Substitutions in a nanobody designed against a Microbacteriaceae nucleotidyltransferase

The target is a nucleotidyltransferase from Microbacteriaceae, possibly a single domain of it, with the sequence: MMLHDRVAVWLDERGVPRRLVYAGERYRVSDAPTVLPATPINEWTMHPTAGLGGGWRFQATTITGDCRVFDVRLDSARNEWVLVGTYE

The starting nanobody, numbered sequentially rather than by an antibody scheme, is: QVQLVESGGGLVQAGGSLRLSCAASGSISSIAMMGWYRQAPGKERELVAAIDTEDGETYYADSVKGRFTISRDNAKNTVYLQMNSLKPEDTAVYYCAALDIVSLGMYWGQGTQVTVSS

Computed backbone of the complex, before any changes:
Amino acid sequence: MMLHDRVAVWLDERGVPRRLVYAGERYRVSDAPTVLPATPINEWTMHPTAGLGGGWRFQATTITGDCRVFDVRLDSARNEWVLVGTYE
Amino acid sequence: QVQLVESGGGLVQAGGSLRLSCAASGSISSIAMMGWYRQAPGKERELVAAIDTEDGETYYADSVKGRFTISRDNAKNTVYLQMNSLKPEDTAVYYCAALDIVSLGMYWGQGTQVTVSS
């Protein structure tokens, strides 16, 4: 799967996302984040994307009330979070 | 660009207290989170305490809850870590860190040594 934008994800003391920065906006995680399913091992999964580490799905909200769902994964080779999906 | 300058480390007896300070300068309006991490020899760097620069929400490692307090002054360019009831296990290099909204990354201070003797 092709990666989209880079995001900043801040993890709390237990390693759980609590803050996200996307497109210049600050988001606060507003639900209980869930772990994304592991990347399937099949011909549709590109081997270079196997470097994407743990993934999370969570709802997050700006201070003005804009709310979105985010799917993020850690690119461990670059130590960068990447947005793999976002939904209203 | 953000610059972080730590102070307040040192040698202290178990049960004692220290207060760490971290002054941020530069493009500080883009800082979303500030906090303290520590690294003891042979261990990975771990979160100690953090504060959200917008709403003031705080986070603490379980090992320091009730003993350490993070705070930010009203000018919002300096954060403090009040460390009470210090234990030898708290011995580490303490790093100030800031999450920047523009670069989408962490800025780090140079670190200050805290040594707690028994």
């Amino acid at each position: 799967m092709m990666l989209h934008d880079r995001v900043a994800v801040w993890l709390d003391e237990r390693g759980v996302p609590r803050r996200l920065v996307y497109a210049g906006e600050r988001y606060r995680v507003s639900d209980a984040p869930t772990v994304l399913p592991a990347t399937p091992i099949n011909e549709w999964t590109m081997h270079p994307t196997a470097g994407l580490g743990g993934g999370w799905r969570f709802q997050a909200t700006t201070i003005t009330g804009d709310c979105r769902v985010f799917d993020v994964r850690l690119d461990s080779a670059r130590n960068e979070w990447v947005l793999v999906g976002t939904y209203e | 660009q953000v610059q972080l300058v730590e102070s307040g480390g040192g040698l202290v007896q178990a049960g004692g207290s220290l207060r760490l300070s971290c002054a941020a300068s530069g493009s500080i309006s883009s800082i979303a989170m500030m906090g303290w991490y520590r690294q003891a020899p042979g261990k990975e760097r771990e979160l100690v305490a953090a504060i959200d620069t917008e709403d003031g929400e705080t986070y603490y490692a379980d090992s320091v809850k009730g003993r350490f307090t993070i705070s930010r002054d009203n000018a919002k360019n300096t954060v403090y870590l009040q460390m009470n009831s210090l234990k030898p296990e708290d011995t580490a290099v303490y790093y100030c860190a800031a999450l920047d909204i523009v670069s989408l990354g962490m800025y780090w201070g140079q670190g200050t040594q805290v040594t707690v003797s028994s």

All structures and binding outcomes described here are computed, and none has been measured.

The first candidate carries Y59E in CDR2 of the nanobody, where Tyr59 lies against target Trp10, Asp12 and Arg18 and hydrogen-bonds to target Arg19. Predicted binding is much weaker than for the starting design, which remains the template. No reliable complex is modelled. Glutamate probably fails to replace the ring's cover of Trp10, and it may also be repelled by Asp12.

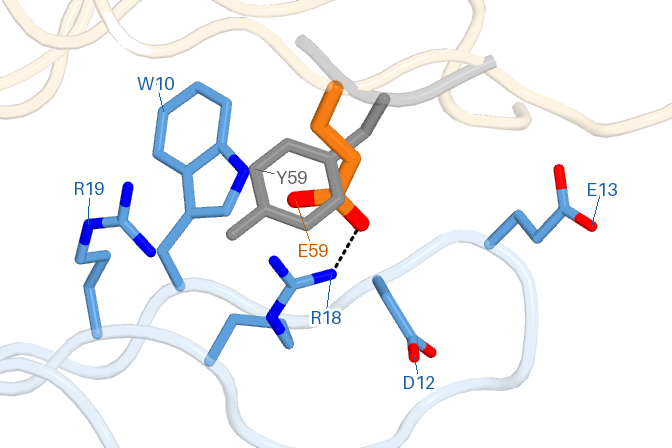
Y59E near target Trp10, Asp12, Arg18 and Arg19, with the old side chain in gray, the new one in orange and target residues in blue. The close-ups each come from a single predicted structure, whose polar contacts are dashed; the description keeps to bonds found in a majority of the models.

I101N alters CDR3, where Ile101 rests against Val21 and Arg26 of the target. Predicted binding is sharply reduced, and the substitution is dropped. The nanobody has no well-defined placement, plausibly because a short polar amide is a poor partner for valine and the hydrocarbon stem of arginine.

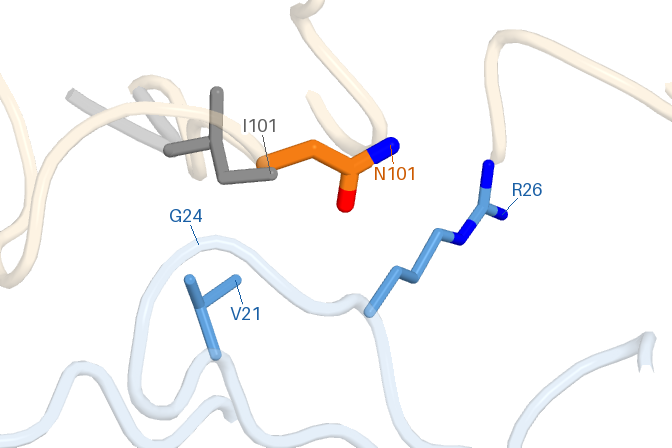
I101N with target Val21, Gly24 and Arg26.

D55K reverses the charge of Asp55, a CDR2 residue that forms salt bridges with target Arg19 and Arg28. This candidate has far weaker predicted binding and is set aside. Its binding geometry is uncertain, but lysine would be expected to turn attraction to these arginines into repulsion.

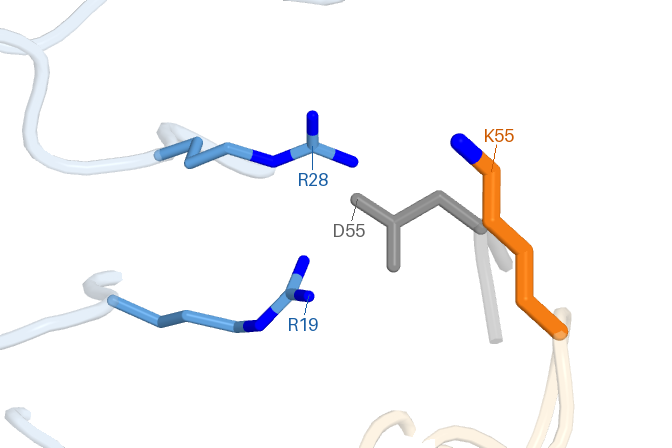
D55K with target Arg19 and Arg28.

I101M returns to the CDR3 isoleucine that touches target Val21 and Arg26. Predicted binding is improved, and this candidate becomes the template. Met101 keeps the same partners, while CDR2 engages target Arg26 more closely, with a new salt bridge from Asp52, a hydrogen bond from Thr53 and packing from Glu54. Unlike asparagine, methionine preserves the nonpolar contact, and its flexible, unbranched chain may let Arg26 settle against the neighbouring loop.

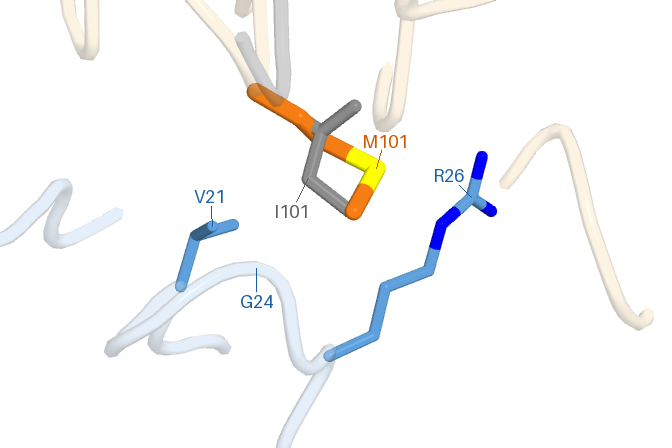
I101M with target Val21, Gly24 and Arg26.

E54D shortens Glu54 in CDR2, which lies along target Arg26 and forms a salt bridge with target Arg28. The result is a large reduction in predicted binding, so glutamate stays. No dependable arrangement of the chains emerges. Since the charge is preserved, shorter reach might matter in this template, although the contacts do not explain so large an effect.

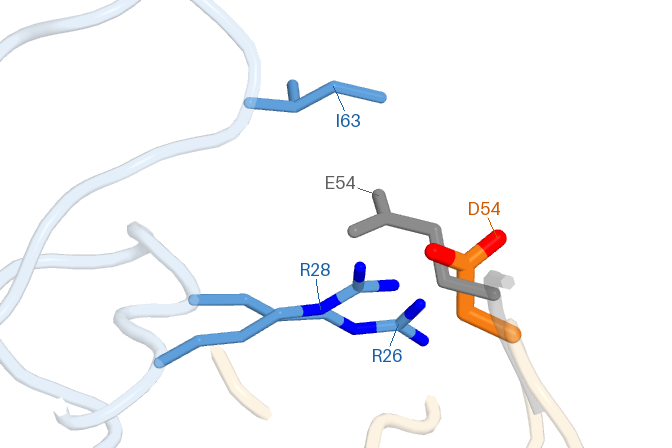
E54D with target Arg26, Arg28 and Ile63.

G105K adds a side chain to CDR3 at Gly105, which only grazes target Arg6. Predicted binding is much weaker, and the template is retained. Lys105 finds no consistent partner on the target. Elsewhere, nanobody Glu54 gains a salt bridge to target Arg26, and nanobody Lys65 is no longer close to the like-charged target Arg14, but neither change compensates. The loop may need the flexibility of glycine, or a positive charge may be unwelcome near Arg6.

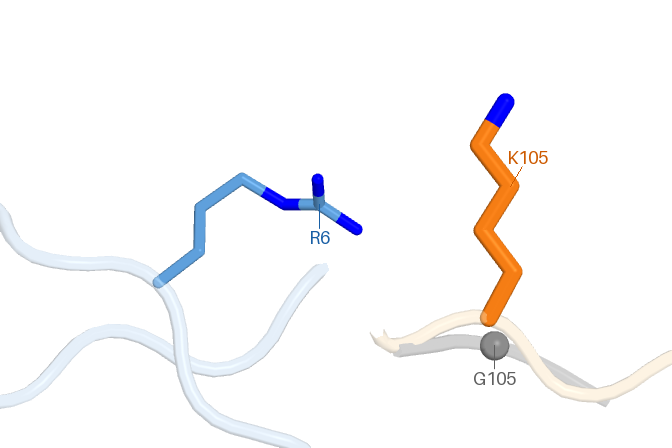
G105K with target Arg6.

L104Y replaces Leu104, a CDR3 residue nestled among target Arg6, Val7, Ala8 and Val21. Predicted binding falls steeply, and the candidate is discarded. The model gives no trustworthy complex. A rigid ring with a polar tip is probably too large for this patch of mostly small, nonpolar side chains.

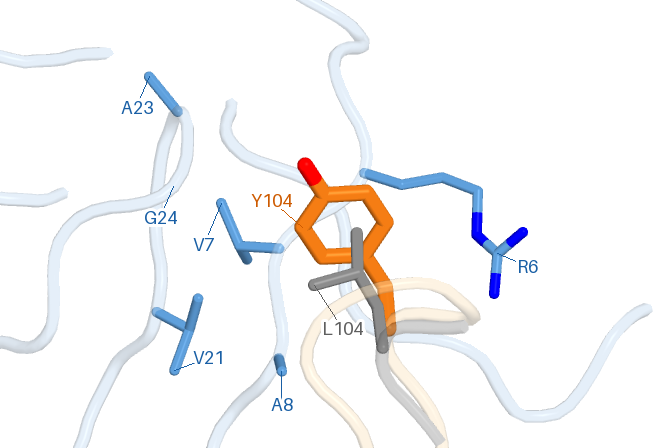
L104Y with target Arg6, Val7, Ala8, Val21, Ala23 and Gly24.

L104V puts a smaller residue in place of the same leucine, against target Arg6, Val7, Ala8 and Val21. Here too predicted binding is greatly reduced, and Leu104 is kept. The placement of the nanobody is again unresolved. Valine is hydrophobic but shorter and branched next to the backbone, so the two results together suggest that this site selects for size and shape.

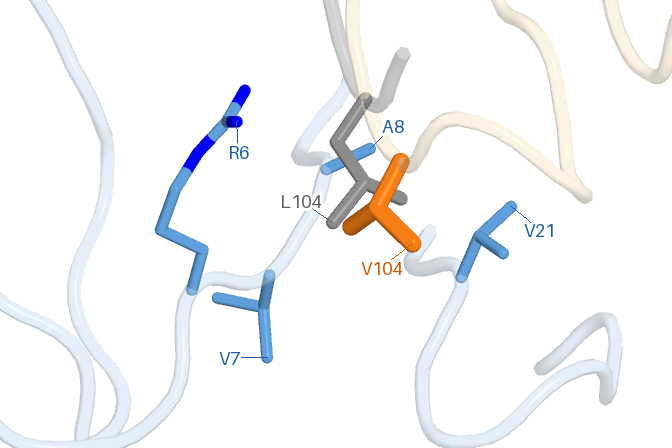
L104V with target Arg6, Val7, Ala8 and Val21.

Y59W changes the CDR2 tyrosine, which in the current template contacts target Trp10 and Arg18 and hydrogen-bonds to target Arg19. Predicted binding is stronger, and Trp59 joins Met101 in the template. The indole lies against all of these residues, without the hydrogen bond. Nanobody Asp52 loses its salt bridge to target Arg28, and nanobody Leu99 draws away from target Trp10. Taken with Y59E, this suggests that a broad aromatic face matters more here than a polar group.

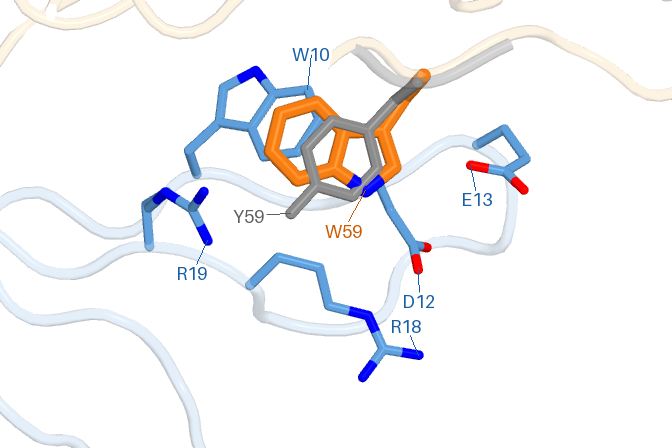
Y59W with target Trp10, Asp12, Glu13, Arg18 and Arg19.

A32W enlarges Ala32 in CDR1, which makes only marginal contact with target Arg26. Predicted binding is improved, and the substitution is carried forward with I101M and Y59W. Trp32 spreads across target Arg19, Val21, Arg26 and Arg28. Nanobody Met33 gains contact with Arg19, Asp52 shifts a salt bridge from Arg26 to Arg28, and Glu54 forms one with Arg26, while nanobody Leu99 loosens from target Ala8. The indole probably fills space left open by alanine, and its face suits arginines, which favor aromatic rings through cation–π interactions.

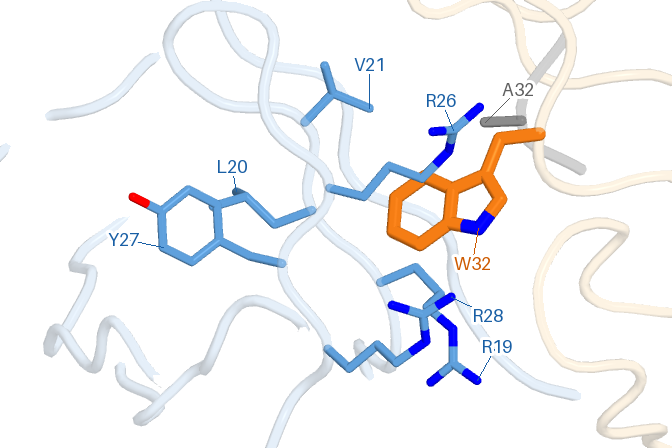
A32W with target Arg19, Val21, Arg26 and Arg28.

A50L enlarges Ala50, a CDR2 residue that sits against target Trp10. The candidate shows much weaker predicted binding and is not adopted. Leu50 still touches Trp10, and nanobody Trp59, Leu99 and Leu104 pick up contacts with target Arg18, Trp10 and Val9, respectively. However, framework Leu47 loses target Trp10 and Asp12, and nanobody Trp32 loses target Val21. Alanine appears to fill the available room already, so leucine may wedge the surfaces apart.

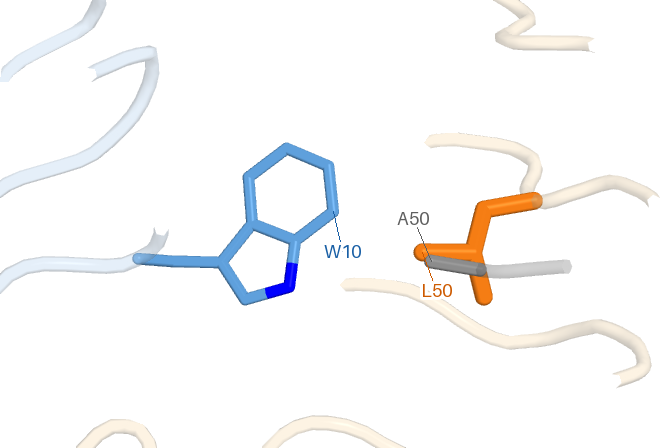
A50L with target Trp10.

E54D is now made in the template containing Trp32 and Trp59, where Glu54 lies along target Arg26 and forms salt bridges with both it and target Arg28. Predicted binding is essentially unchanged, and the template keeps glutamate. Asp54 retains only the bridge to Arg28. The contrast with the earlier E54D candidate suggests that the added tryptophans make the interface less dependent on this position.

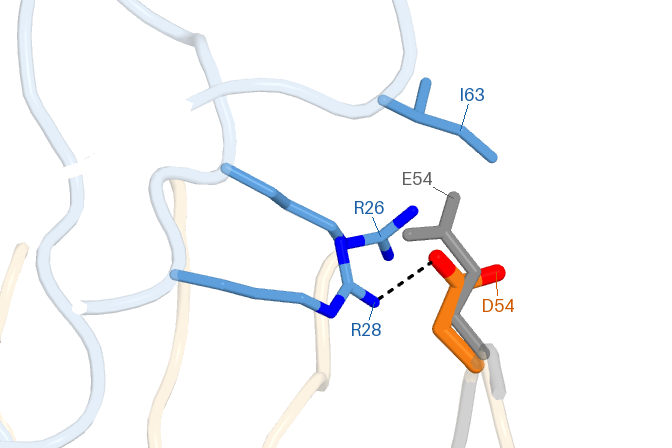
E54D in the tryptophan-substituted template, with target Arg26, Arg28 and Ile63.

D52N removes the charge from Asp52 in CDR2, which forms salt bridges with target Arg19 and Arg28. A large reduction in predicted binding follows, and aspartate is retained. The chains cannot be placed together with confidence. Because asparagine is nearly the same size and shape, the missing negative charge is the likely cause.

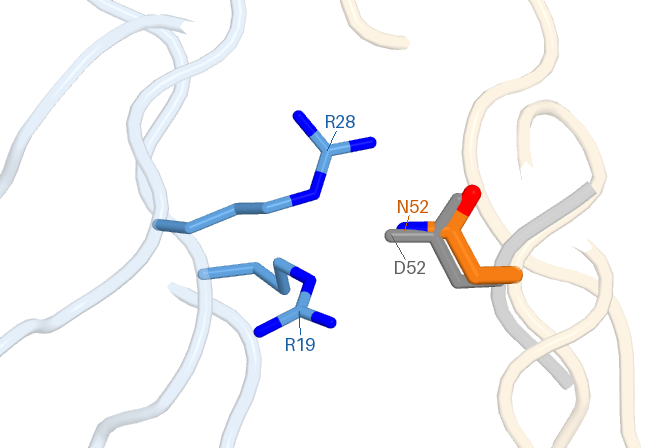
D52N laid onto the template's pose, with target Arg19 and Arg28.

L99Y replaces Leu99 in CDR3, now only in light contact with target Ala8, Trp10 and Val21. Predicted binding is weaker, and the template stands. Tyr99 presses against target Ala8, Val9 and Trp10 and hydrogen-bonds to the Val9 backbone, while nanobody Trp59 gains target Arg18. In exchange, nanobody Ser103 loses its backbone hydrogen bond to target Arg6, Met101 loses contact with target Glu25, and Glu54 no longer lies along target Arg26. The ring may win its local contacts by displacing the rest of CDR3.

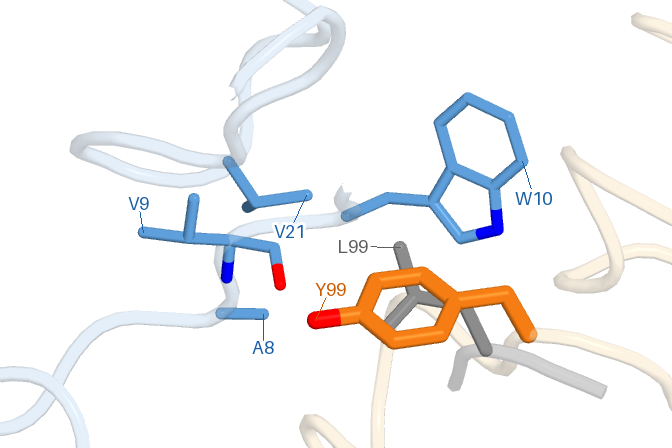
L99Y with target Ala8, Val9, Trp10 and Val21.

D52Q places a longer, neutral amide where nanobody Asp52 pairs with target Arg19 and Arg28. Predicted binding is far weaker, so the candidate is rejected. As with asparagine, no credible complex results. Extra reach and the ability to hydrogen-bond seem unable to stand in for the carboxylate.

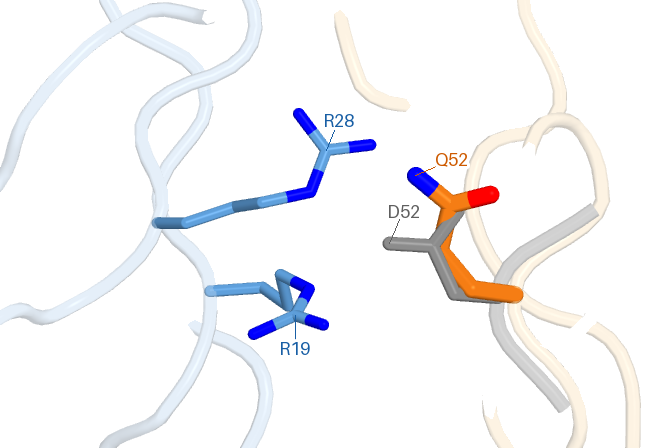
D52Q laid onto the template's pose, with target Arg19 and Arg28.

E57D shortens Glu57, a CDR2 residue that forms a salt bridge with target Arg19. Predicted binding stays about the same, and the template is not altered. Asp57 makes the same bridge, suggesting that either acid can reach this arginine.

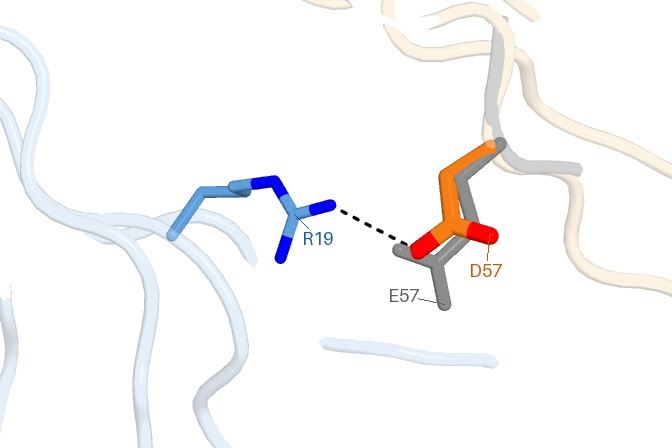
E57D with target Arg19.

E54K reverses the charge of nanobody Glu54, which lies along target Arg26 and pairs with both it and target Arg28. This leaves predicted binding roughly unchanged, and Glu54 remains. Lys54 still rests against Arg26, despite their like charges, and the salt bridges are gone. In agreement with the second E54D candidate, those bridges appear to contribute little in this template, perhaps because nanobody Trp32, Asp52 and Asp55 already engage the same arginine cluster.

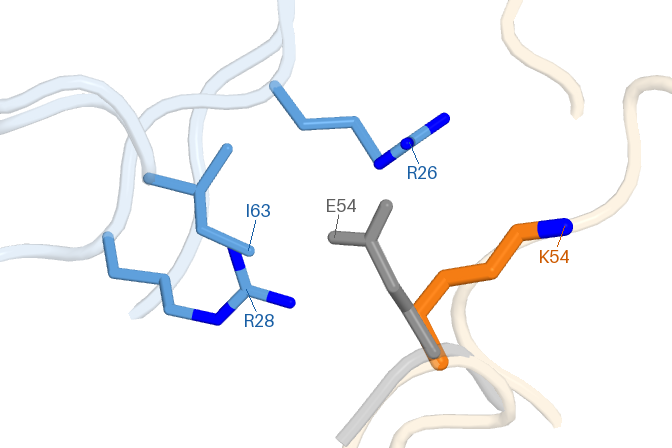
E54K with target Arg26, Arg28 and Ile63.

D52G removes the side chain of nanobody Asp52, which bridges target Arg19 and Arg28. Predicted binding is strongly reduced, and the substitution is not kept. Gly52 has no persistent contact with the target. Nanobody Glu54 also loses its packing against target Arg26, and Met101 loses target Glu25. Glycine, asparagine and glutamine differ in size but all lack charge, which points to the carboxylate as the important feature.

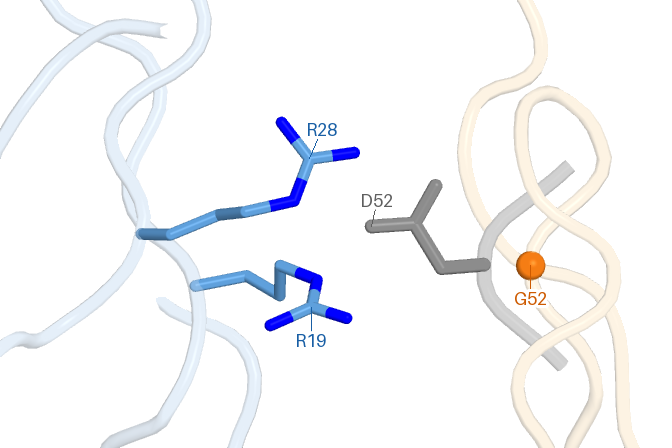
D52G with target Arg19 and Arg28.

The best design overall is A32W+Y59W+I101M. Its predicted binding is much stronger than that of the starting nanobody, and its interface is modelled with confidence. Its sequence is: QVQLVESGGGLVQAGGSLRLSCAASGSISSIWMMGWYRQAPGKERELVAAIDTEDGETWYADSVKGRFTISRDNAKNTVYLQMNSLKPEDTAVYYCAALDMVSLGMYWGQGTQVTVSS

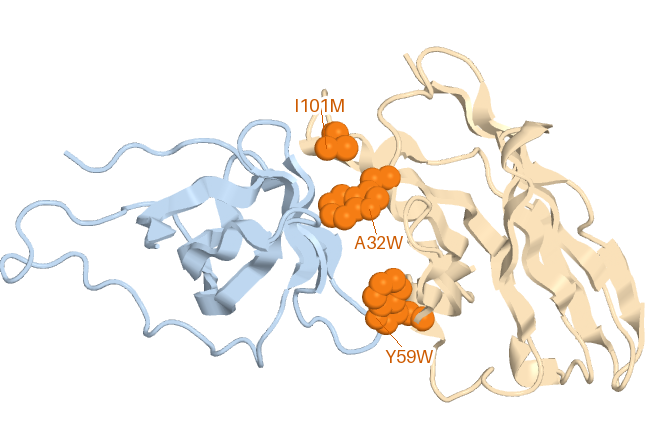
The whole final complex, with the target in pale blue, the nanobody in pale orange and the side chains that differ from the start as orange spheres.

Against this target, the predictions favor a binder that meets the strand residues Arg19, Arg26 and Arg28 with both negative charge and broad nonpolar surface. In the nanobody, Asp52 and Asp55 supply the charge and Trp32 provides an aromatic face. Position 57 accepts either acid, and position 54 tolerates aspartate or even lysine once both tryptophans are present. Target Trp10 is best served by tryptophan at nanobody position 59 and a small Ala50, with Met33 and framework Leu47 alongside, although the latter two were not varied. In CDR3, the predictions favor flexible, hydrophobic Met101 against target Val21 and Arg26, and closely fitting Leu104 against target Arg6, Val7, Ala8 and Val21.

The substitutions to avoid, according to these predictions, are those that neutralize nanobody position 52, put lysine at 55 or 105, place an acid at 59 or a short polar residue at 101, or change the size of Leu104. Added bulk is favored where there seems to be open space, as at position 32, and disfavored at positions 50 and 99, where it comes at the cost of contacts elsewhere in the interface.